Side-chain edits to a minibinder for a bacterial CGGC domain-containing protein

The target was a bacterial CGGC domain-containing protein, possibly a single domain of it. Its binding site combined a stretch of strand with neighboring helices and a loop, offering nonpolar side chains, charged groups and exposed backbone.

Target sequence: MKIAILVREETMQRCTGRGCLNAFFQRKDAFERYEEDVQLVTFSHAGGDIDHKIETMIKNGVDVVHLSSCMRGKAANYETLAKRLGEHFDVIGYTHGSEEGKGQKTINIKKKL

Starting binder, 82 residues: SEDRRLLRRMVRQILEHIEENDGDDGDDGDDSPNYNLLLATATYAYYNIYGEDYGVVHRRFKRMSYRELKREFRRIARRVLS

Modelled complex:
């Protein structure tokens, strides 16, 4: 199973997504859900040319996109982005911390067929 | 240890991804998902091997081109897998 993680653009400038990487590689929090081996094939911010990033994730065979917990907490476009990604991928709307969250509710989407 | 075993598994998976995409040029820069994956994982691996300040390592690696960063990742991987 191939996983992508998208973070806030501001996160990439300041703290590099270390919390998300720790959660992924330690199989913690949102990544406890996976019983099989998982491969990280995309780690990027959700800003810039999102159409190009979606195209690249499709080419790389991404099955599931995780939106970082900082996007759930702080990104105004969290729901819109999750829905757009859900057109191509399964979406899990957090990475580290609790699934319940503190601000916006976590958005999880099963890919449409 | 379990931490070292997880680091080895990550390094092998990222090497496989790099080699599957090695014929694809031009994924340089801030907005490149393949570049950003390599930057993030190289920084993470280097930090876990050497303990240098995470931000310092990240800024140093971010100045590298995709080709230079692949070379650095392969060097890190030889260290981890030896």
């Amino acid at each position: 199973m191939k996983i992508a993680i998208l973070v806030r653009e501001e996160t990439m400038q300041r703290c590099t997504g270390r919390g998300c990487l720790n959660a992924f590689f330690q199989r913690k929090d949102a990544f406890e859900r996976y019983e099989e081996d998982v491969q990280l094939v995309t780690f990027s911010h959700a800003g810039g040319d999102i159409d190009h990033k979606i195209e690249t994730m499709i080419k790389n065979g991404v099955d599931v996109v995780h939106l970082s917990s900082c996007m759930r907490g702080k990104a105004a476009n969290y729901e819109t982005l999750a829905k757009r990604l859900g057109e191509h991928f399964d979406v899990i709307g957090y990475t580290h911390g609790s699934e319940e969250g503190k601000g916006q509710k976590t958005i999880n989407i099963k890919k449409k067929l | 240890s379990e931490d070292r075993r997880l680091l080895r598994r990550m390094v092998r998976q990222i090497l496989e991804h790099i080699e599957e995409n090695d014929g694809d040029d031009g994924d340089d820069g801030d907005d490149s998902p393949n570049y950003n994956l390599l930057l993030a994982t190289a920084t993470y691996a280097y930090y876990n091997i050497y303990g240098e300040d995470y931000g310092v390592v990240h800024r140093r690696f971010k100045r590298m081109s995709y080709r230079e960063l692949k070379r650095e990742f392969r060097r890190i991987a030889r260290r981890v897998l030896s």

All structures and outcomes described here were computed, and none came from an experiment.

At the start, binder helix 2 crossed the site, with Leu37 against the target's strand and Tyr44 against a target helix. Binder helix 1 met target Phe25 and the strand around Val38, while binder helix 3 covered target Thr16 and Arg18. Each step applied two edits to the best design so far.

1. The edits N36I and L37A, both in helix 2, were predicted to destabilize the complex greatly. Binder Asn36 had rested on target Met12 and hydrogen-bonded to Ser44, while binder Leu37 had covered the target from Leu40 to Phe43. The variant could not be placed reliably. Isoleucine cannot form a side-chain hydrogen bond and alanine buries little surface, so either edit may have contributed.

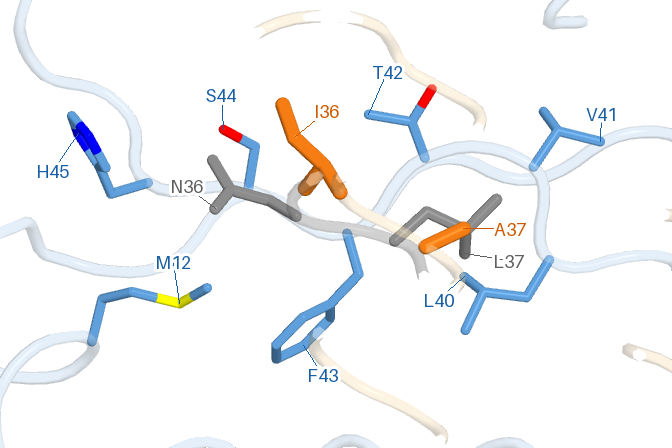
N36I and L37A beside target Met12 and Leu40 to His45, with old side chains in gray, new ones in orange and target residues in blue. In every panel, a dashed line is a polar contact in that particular model; the discussion ignores those that don't recur across predictions.

2. Pairing P33D in helix 2 with S82Q at the C-terminus gave a poorer predicted binder with an uncertain pose. Binder Pro33 had lain against target Lys53 and Thr56, whereas binder Ser82 had no lasting contact. Partly burying a carboxylate may have been costly, although the two edits were not separated.

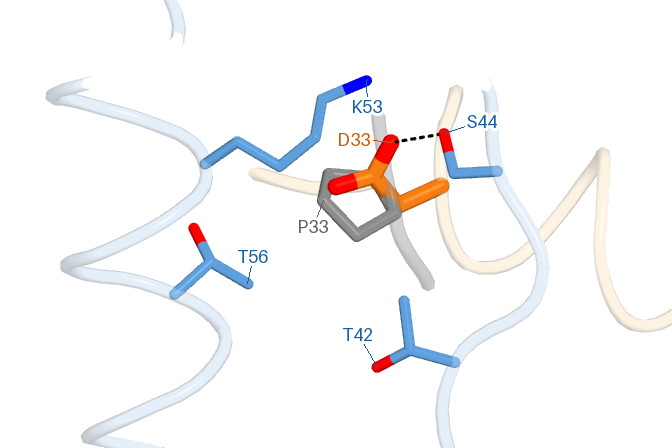
P33D near target Thr42, Ser44, Lys53 and Thr56.

3. With R9E in helix 1 and N36I, predicted affinity decreased. Binder Arg9 had formed a salt bridge with target Asp37 while lying near target Arg27. Glutamate would relieve the repulsion but forfeit the bridge, and isoleucine would give up the hydrogen bond to target Ser44. No dependable pose emerged to show which mattered.

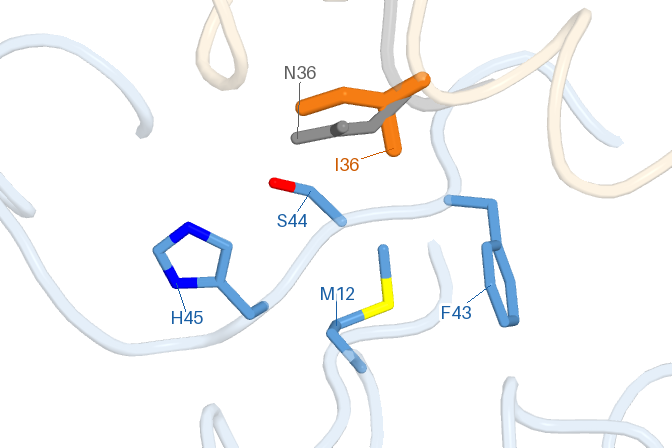
N36I among target Met12, Phe43, Ser44 and His45.

4. The variant carrying L6F in helix 1 and L37V underperformed in silico. Binder Leu6 had only grazed target Phe25 and Gln26, and the new contacts could not be assigned with confidence. Valine is shorter than leucine and less suited to a helix, so it may have covered the target's strand less well.

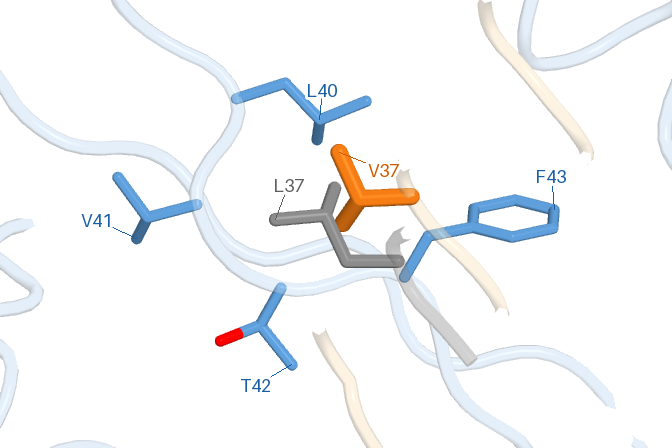
L37V facing target Leu40, Val41, Thr42 and Phe43.

5. Introducing L37E and Y54R sharply decreased predicted affinity. Charged residues replaced both the leucine on the target's strand and the helix 3 tyrosine that had leaned on target Thr16 and Arg18. The pose was unresolved, but burial of glutamate and repulsion between the arginines were both plausible penalties.

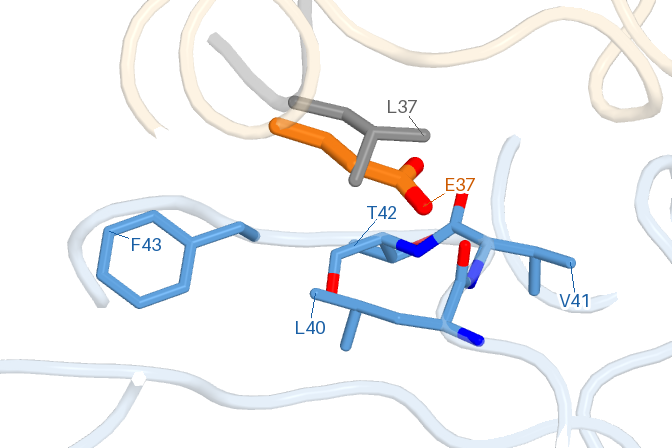
L37E, with the variant laid onto the earlier design's pose, beside target Leu40 to Phe43.

6. D24Q in a loop and H58Q in helix 3 left predicted affinity essentially unchanged. Binder Gln58 exchanged histidine's packing against target Thr16 for a hydrogen bond to the backbone of target Cys15. Binder Gln24 only brushed target Lys59, and binder Asp30 lost its backbone hydrogen bond to target His45. The edits were not kept.

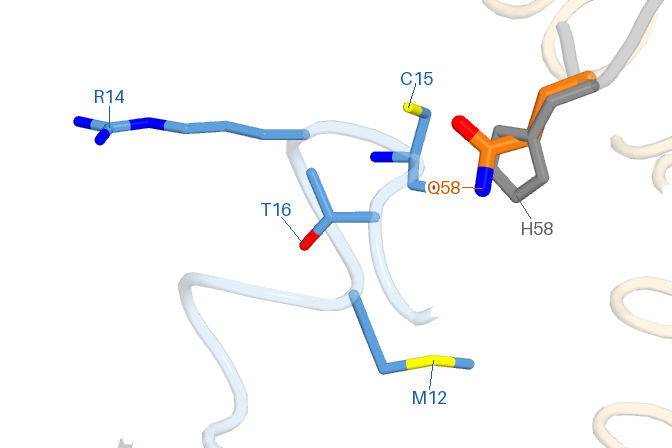
H58Q near target Met12, Arg14, Cys15 and Thr16.

7. The design with Y44F and H58T performed about as well in silico as the start. Binder Phe44 still lay against target Leu21, Asn22 and Phe25 but lacked the hydrogen bond to Asn22, while binder Thr58 scarcely reached target Thr16. Neither the tyrosine hydroxyl nor the histidine ring therefore seemed essential.

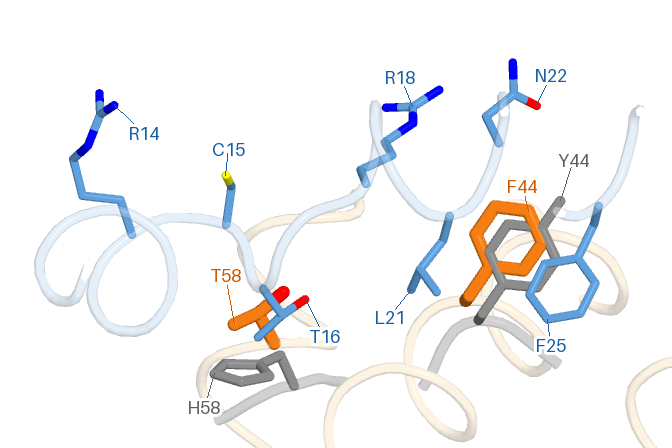
Y44F and H58T with target Thr16, Leu21, Asn22 and Phe25.

8. Two new tyrosines, E20Y in helix 1 and T41Y in helix 2, were predicted to destabilize the complex. Binder position 20 stayed peripheral. Binder Tyr41 turned a glancing contact into packing against target Phe25 and Leu40, and hydrogen-bonded to the Leu40 backbone. However, binder Asp30 and Asp31 lost their links to target His45 and Lys53, respectively. The contacts did not clearly explain the result, and the start remained the best design so far.

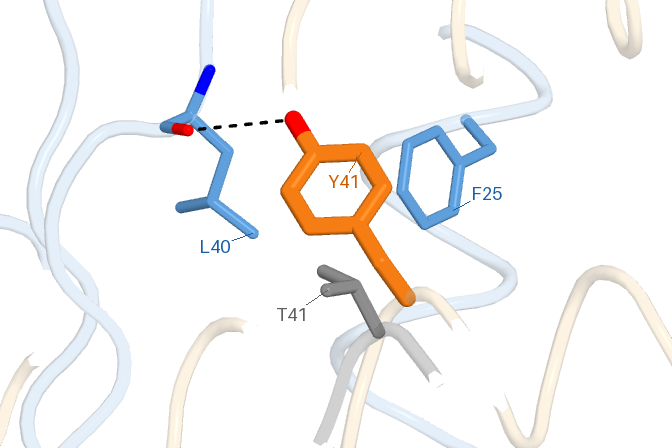
T41Y next to target Phe25 and Leu40.

9. Combining L6I with L37F greatly increased predicted affinity. Binder Ile6, like the leucine before it, only skimmed target Phe25 and Gln26. Binder Phe37 covered target Leu40 to Phe43 as leucine had, though without the backbone hydrogen bond to Phe43. Its broader ring probably fitted this surface more fully, but the edits were not tested apart. The binder loop lost the same links as in step 8, suggesting that they were dispensable. Both edits were carried forward.

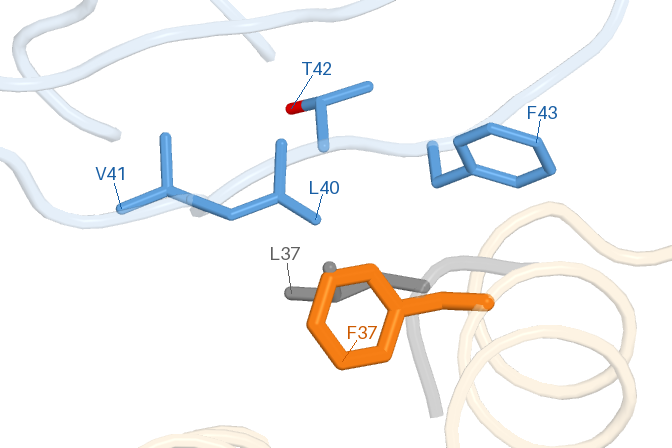
L37F against target Leu40, Val41, Thr42 and Phe43.

10. M10L in helix 1 and the reversion F37L produced a much poorer predicted binder. Binder Leu10 retained methionine's contact with target Phe25, and binder Leu37 regained the backbone hydrogen bond to target Phe43. Since binder Ile6 was still present, the result supported a role for the aromatic ring, although M10L could have shared in the loss.

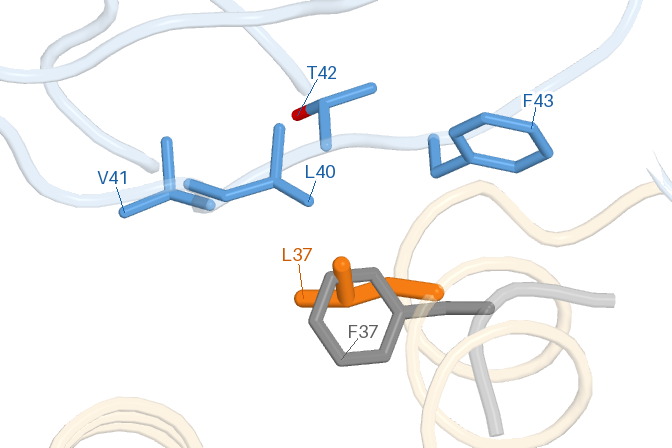
F37L alongside target Leu40 to Phe43.

11. When N36W and Y47W were made in helix 2, the design underperformed in silico. Binder Trp36 lay against target Met12, as asparagine had. Binder Trp47 stayed on target Arg18 but lost tyrosine's hydrogen bond to it, and binder Asp31 lost one to target His45. The larger rings apparently added bulk without finding new partners.

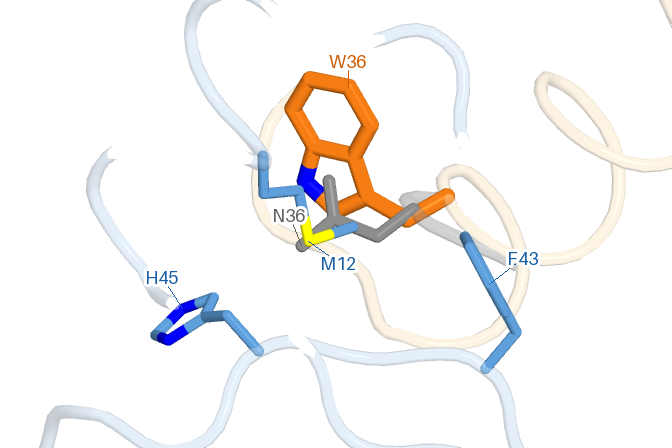
N36W near target Met12, Phe43 and His45.

12. P33M and N36Q, early in helix 2, were predicted to stabilize the complex. In the best design so far, binder Pro33 had only brushed target Phe43, whereas methionine reached target Lys53 and Thr56. Binder Gln36 traded asparagine's contact with target Met12 for hydrogen bonds to Ser44 and His45, including the His45 backbone. Binder Phe37 also gained a backbone hydrogen bond to target Phe43. Longer, flexible side chains may have helped at either position, and both edits were carried forward.

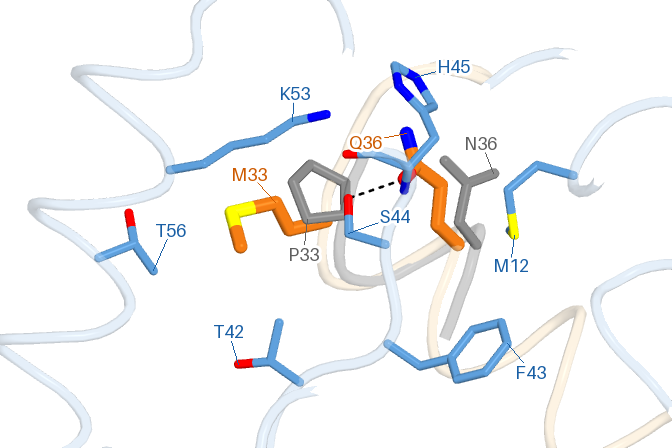
N36Q and P33M with target Met12, Ser44, His45, Lys53 and Thr56.

13. After M33D and T41Q, predicted affinity decreased steeply. Binder Met33 had packed against target Lys53 and Thr56, while binder Thr41 had made only faint contact with target Leu21 and Leu40. No reliable pose was obtained. As in step 2, a short, charged side chain may have been ill suited to binder position 33.

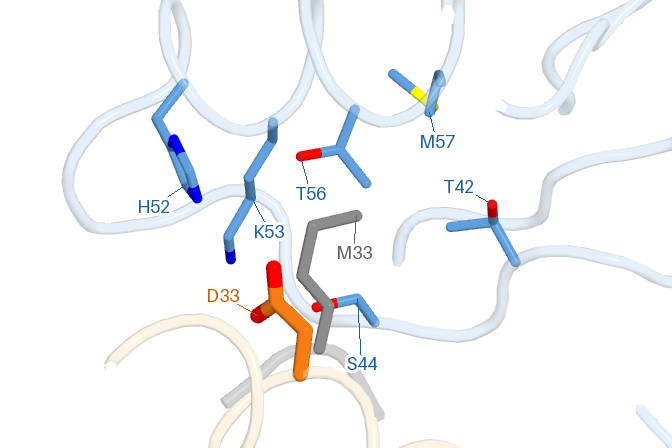
M33D among target Thr42, Ser44, Lys53, Thr56 and Met57.

14. E16Y in helix 1 and Y47F yielded a comparable predicted binder. Binder Tyr16 reached target Gln39, where glutamate had made no persistent contact. Binder Phe47 remained against target Arg18 without the hydrogen bond. Either both changes were minor or they offset each other, and neither was retained.

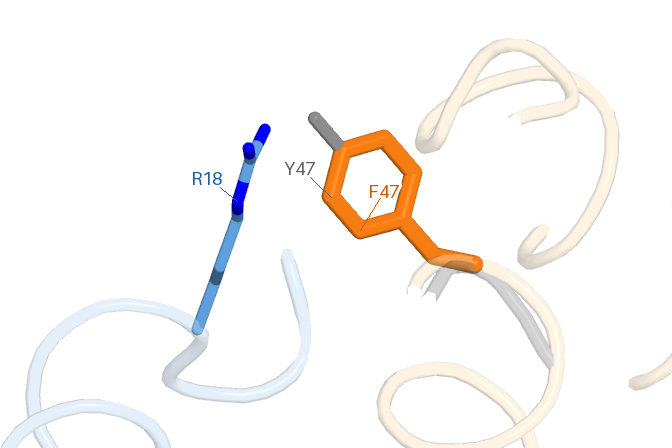
Y47F beside target Arg18.

15. The helix 2 edits F37I and A40K were predicted to destabilize the complex severely. Binder Ile37 still contacted target Leu40 to Phe43 but lost the backbone hydrogen bond. Binder Lys40 kept alanine's contacts with target Thr16 and Phe43 and added a hydrogen bond to the Cys15 backbone. Meanwhile, binder Gln13, His17 and Gln36 lost hydrogen bonds to the target. The missing ring, crowding by lysine, or both may have shifted the binder.

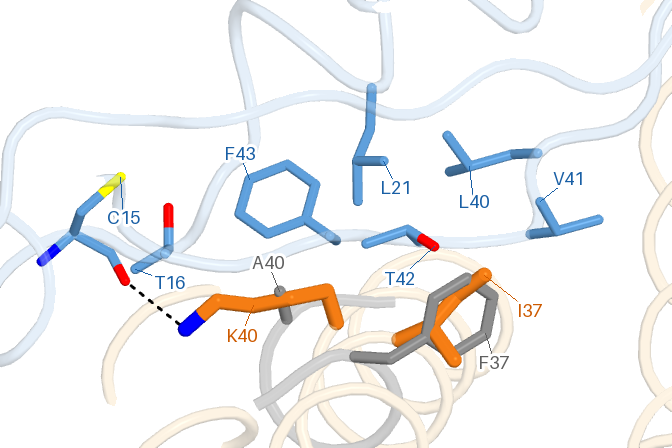
F37I and A40K with target Cys15, Thr16 and Leu40 to Phe43.

16. A design bearing M33D and F37L underperformed by a wide margin in silico. Binder Asp33 formed a salt bridge with target Lys53 and a hydrogen bond to Ser44, but methionine's packing was gone. Binder Leu37 covered only target Leu40 and Val41, and binder Gln36 lost its bond to target Ser44. The new polar contacts apparently could not replace the lost nonpolar ones.

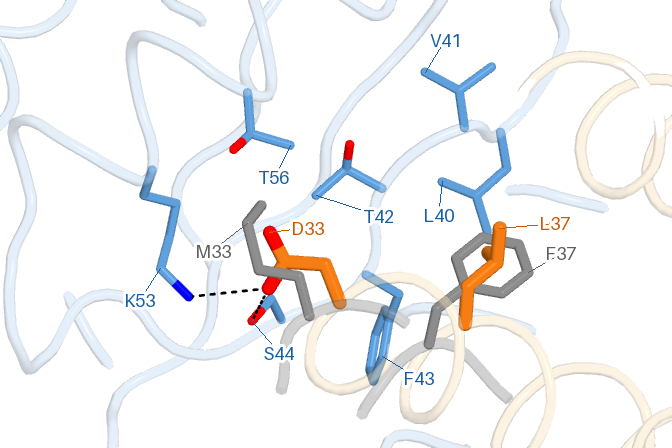
M33D and F37L near target Leu40 to Ser44, Lys53 and Thr56.

17. Making E16D and T43V had little effect on predicted affinity. Binder position 16 remained without a steady partner. In helix 2, binder Val43 packed against target Thr16, which threonine had merely grazed, and binder His58 gained contact with target Cys15. A nonpolar residue of similar size thus seemed tolerated, but the edits were not kept.

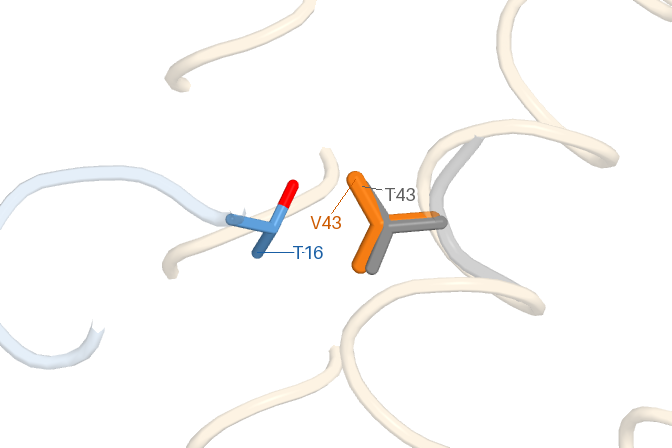
T43V next to target Thr16.

18. M10Y together with T43Y gave a far poorer predicted binder. Binder Tyr10 kept the contact with target Phe25, and binder Tyr43 lay against target Thr16. However, binder Gln13 lost its hydrogen bonds to the backbone of target Val38 and Leu40, and binder Ile6 no longer packed against target Gln26. One or both rings may have pushed helix 1 out of position.

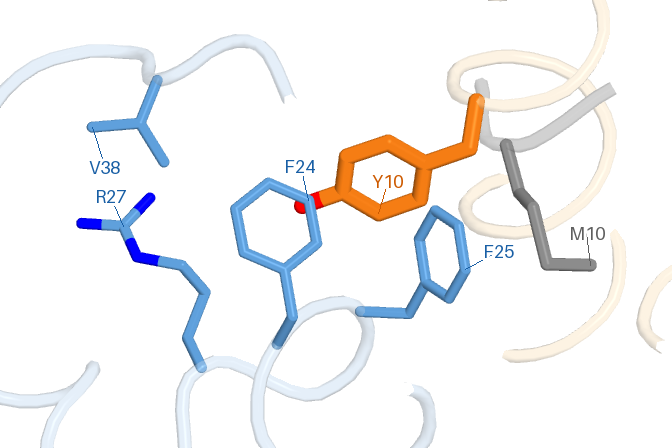
M10Y among target Phe24, Phe25, Arg27 and Val38.

19. With D31T in the loop and L39S in helix 2, predicted affinity held roughly level. Threonine removed a negative charge near target Glu9 but found no partner, and serine gave up a marginal contact with target Thr16. Both binder positions appeared peripheral, and the best design so far was unchanged.

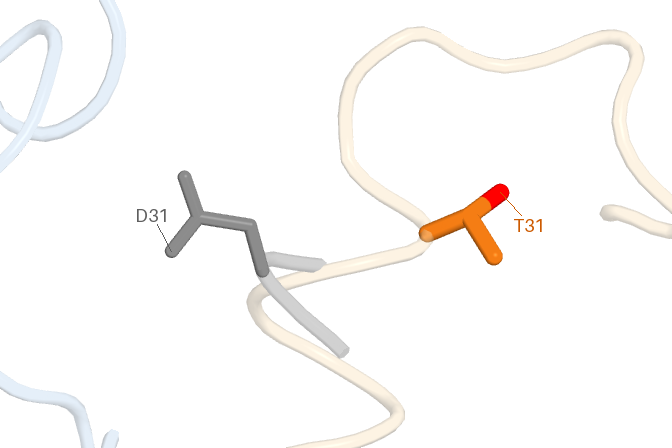
D31T, with the old binder laid onto the new pose and no target residue close enough to be drawn.

The best design overall came from step 12 and carried L6I, P33M, N36Q and L37F. It far outperformed the start in silico, and its interface was modelled with confidence.

Final sequence: SEDRRILRRMVRQILEHIEENDGDDGDDGDDSMNYQFLLATATYAYYNIYGEDYGVVHRRFKRMSYRELKREFRRIARRVLS

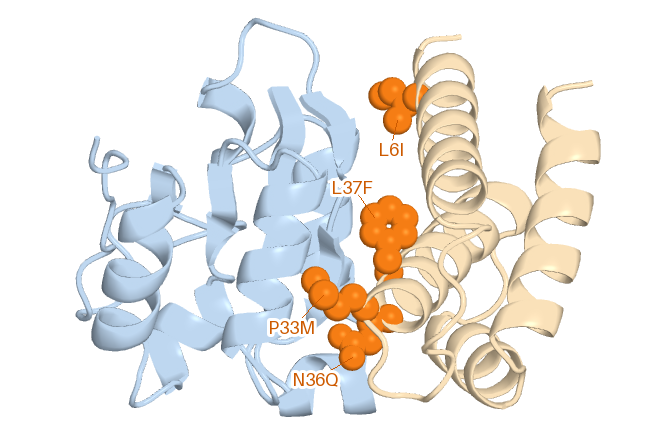
The whole final complex, with the target in pale blue, the binder in pale orange and side chains that differ from the start as orange spheres.

The predictions favored an interface centered on binder helix 2, although the paired edits left each residue's share an inference. The strongest case was for phenylalanine at position 37, lying across target Leu40 to Phe43. Nearby, they favored a flexible nonpolar residue at 33 against target Lys53 and Thr56, together with glutamine at 36 to hydrogen-bond with target Ser44 and His45. Binder Ala40 fitted against target Thr16 and Phe43. Rings at binder positions 44 and 47 met the target's Leu21 and Phe25 patch and its Arg18, respectively, and their hydroxyls appeared optional. On the flanks, binder Gln13 and His17 hydrogen-bonded to the target's backbone, binder Met10 covered target Phe25, and binder Tyr54 engaged target Thr16 and Arg18.

The predictions argued against smaller or charged residues at binder position 37, aspartate at 33, and isoleucine or tryptophan at 36. More tentatively, they disfavored added bulk at 10, 40, 41 and 43. Extra hydrogen bonds or salt bridges did not raise predicted affinity when they came at the expense of the central nonpolar fit.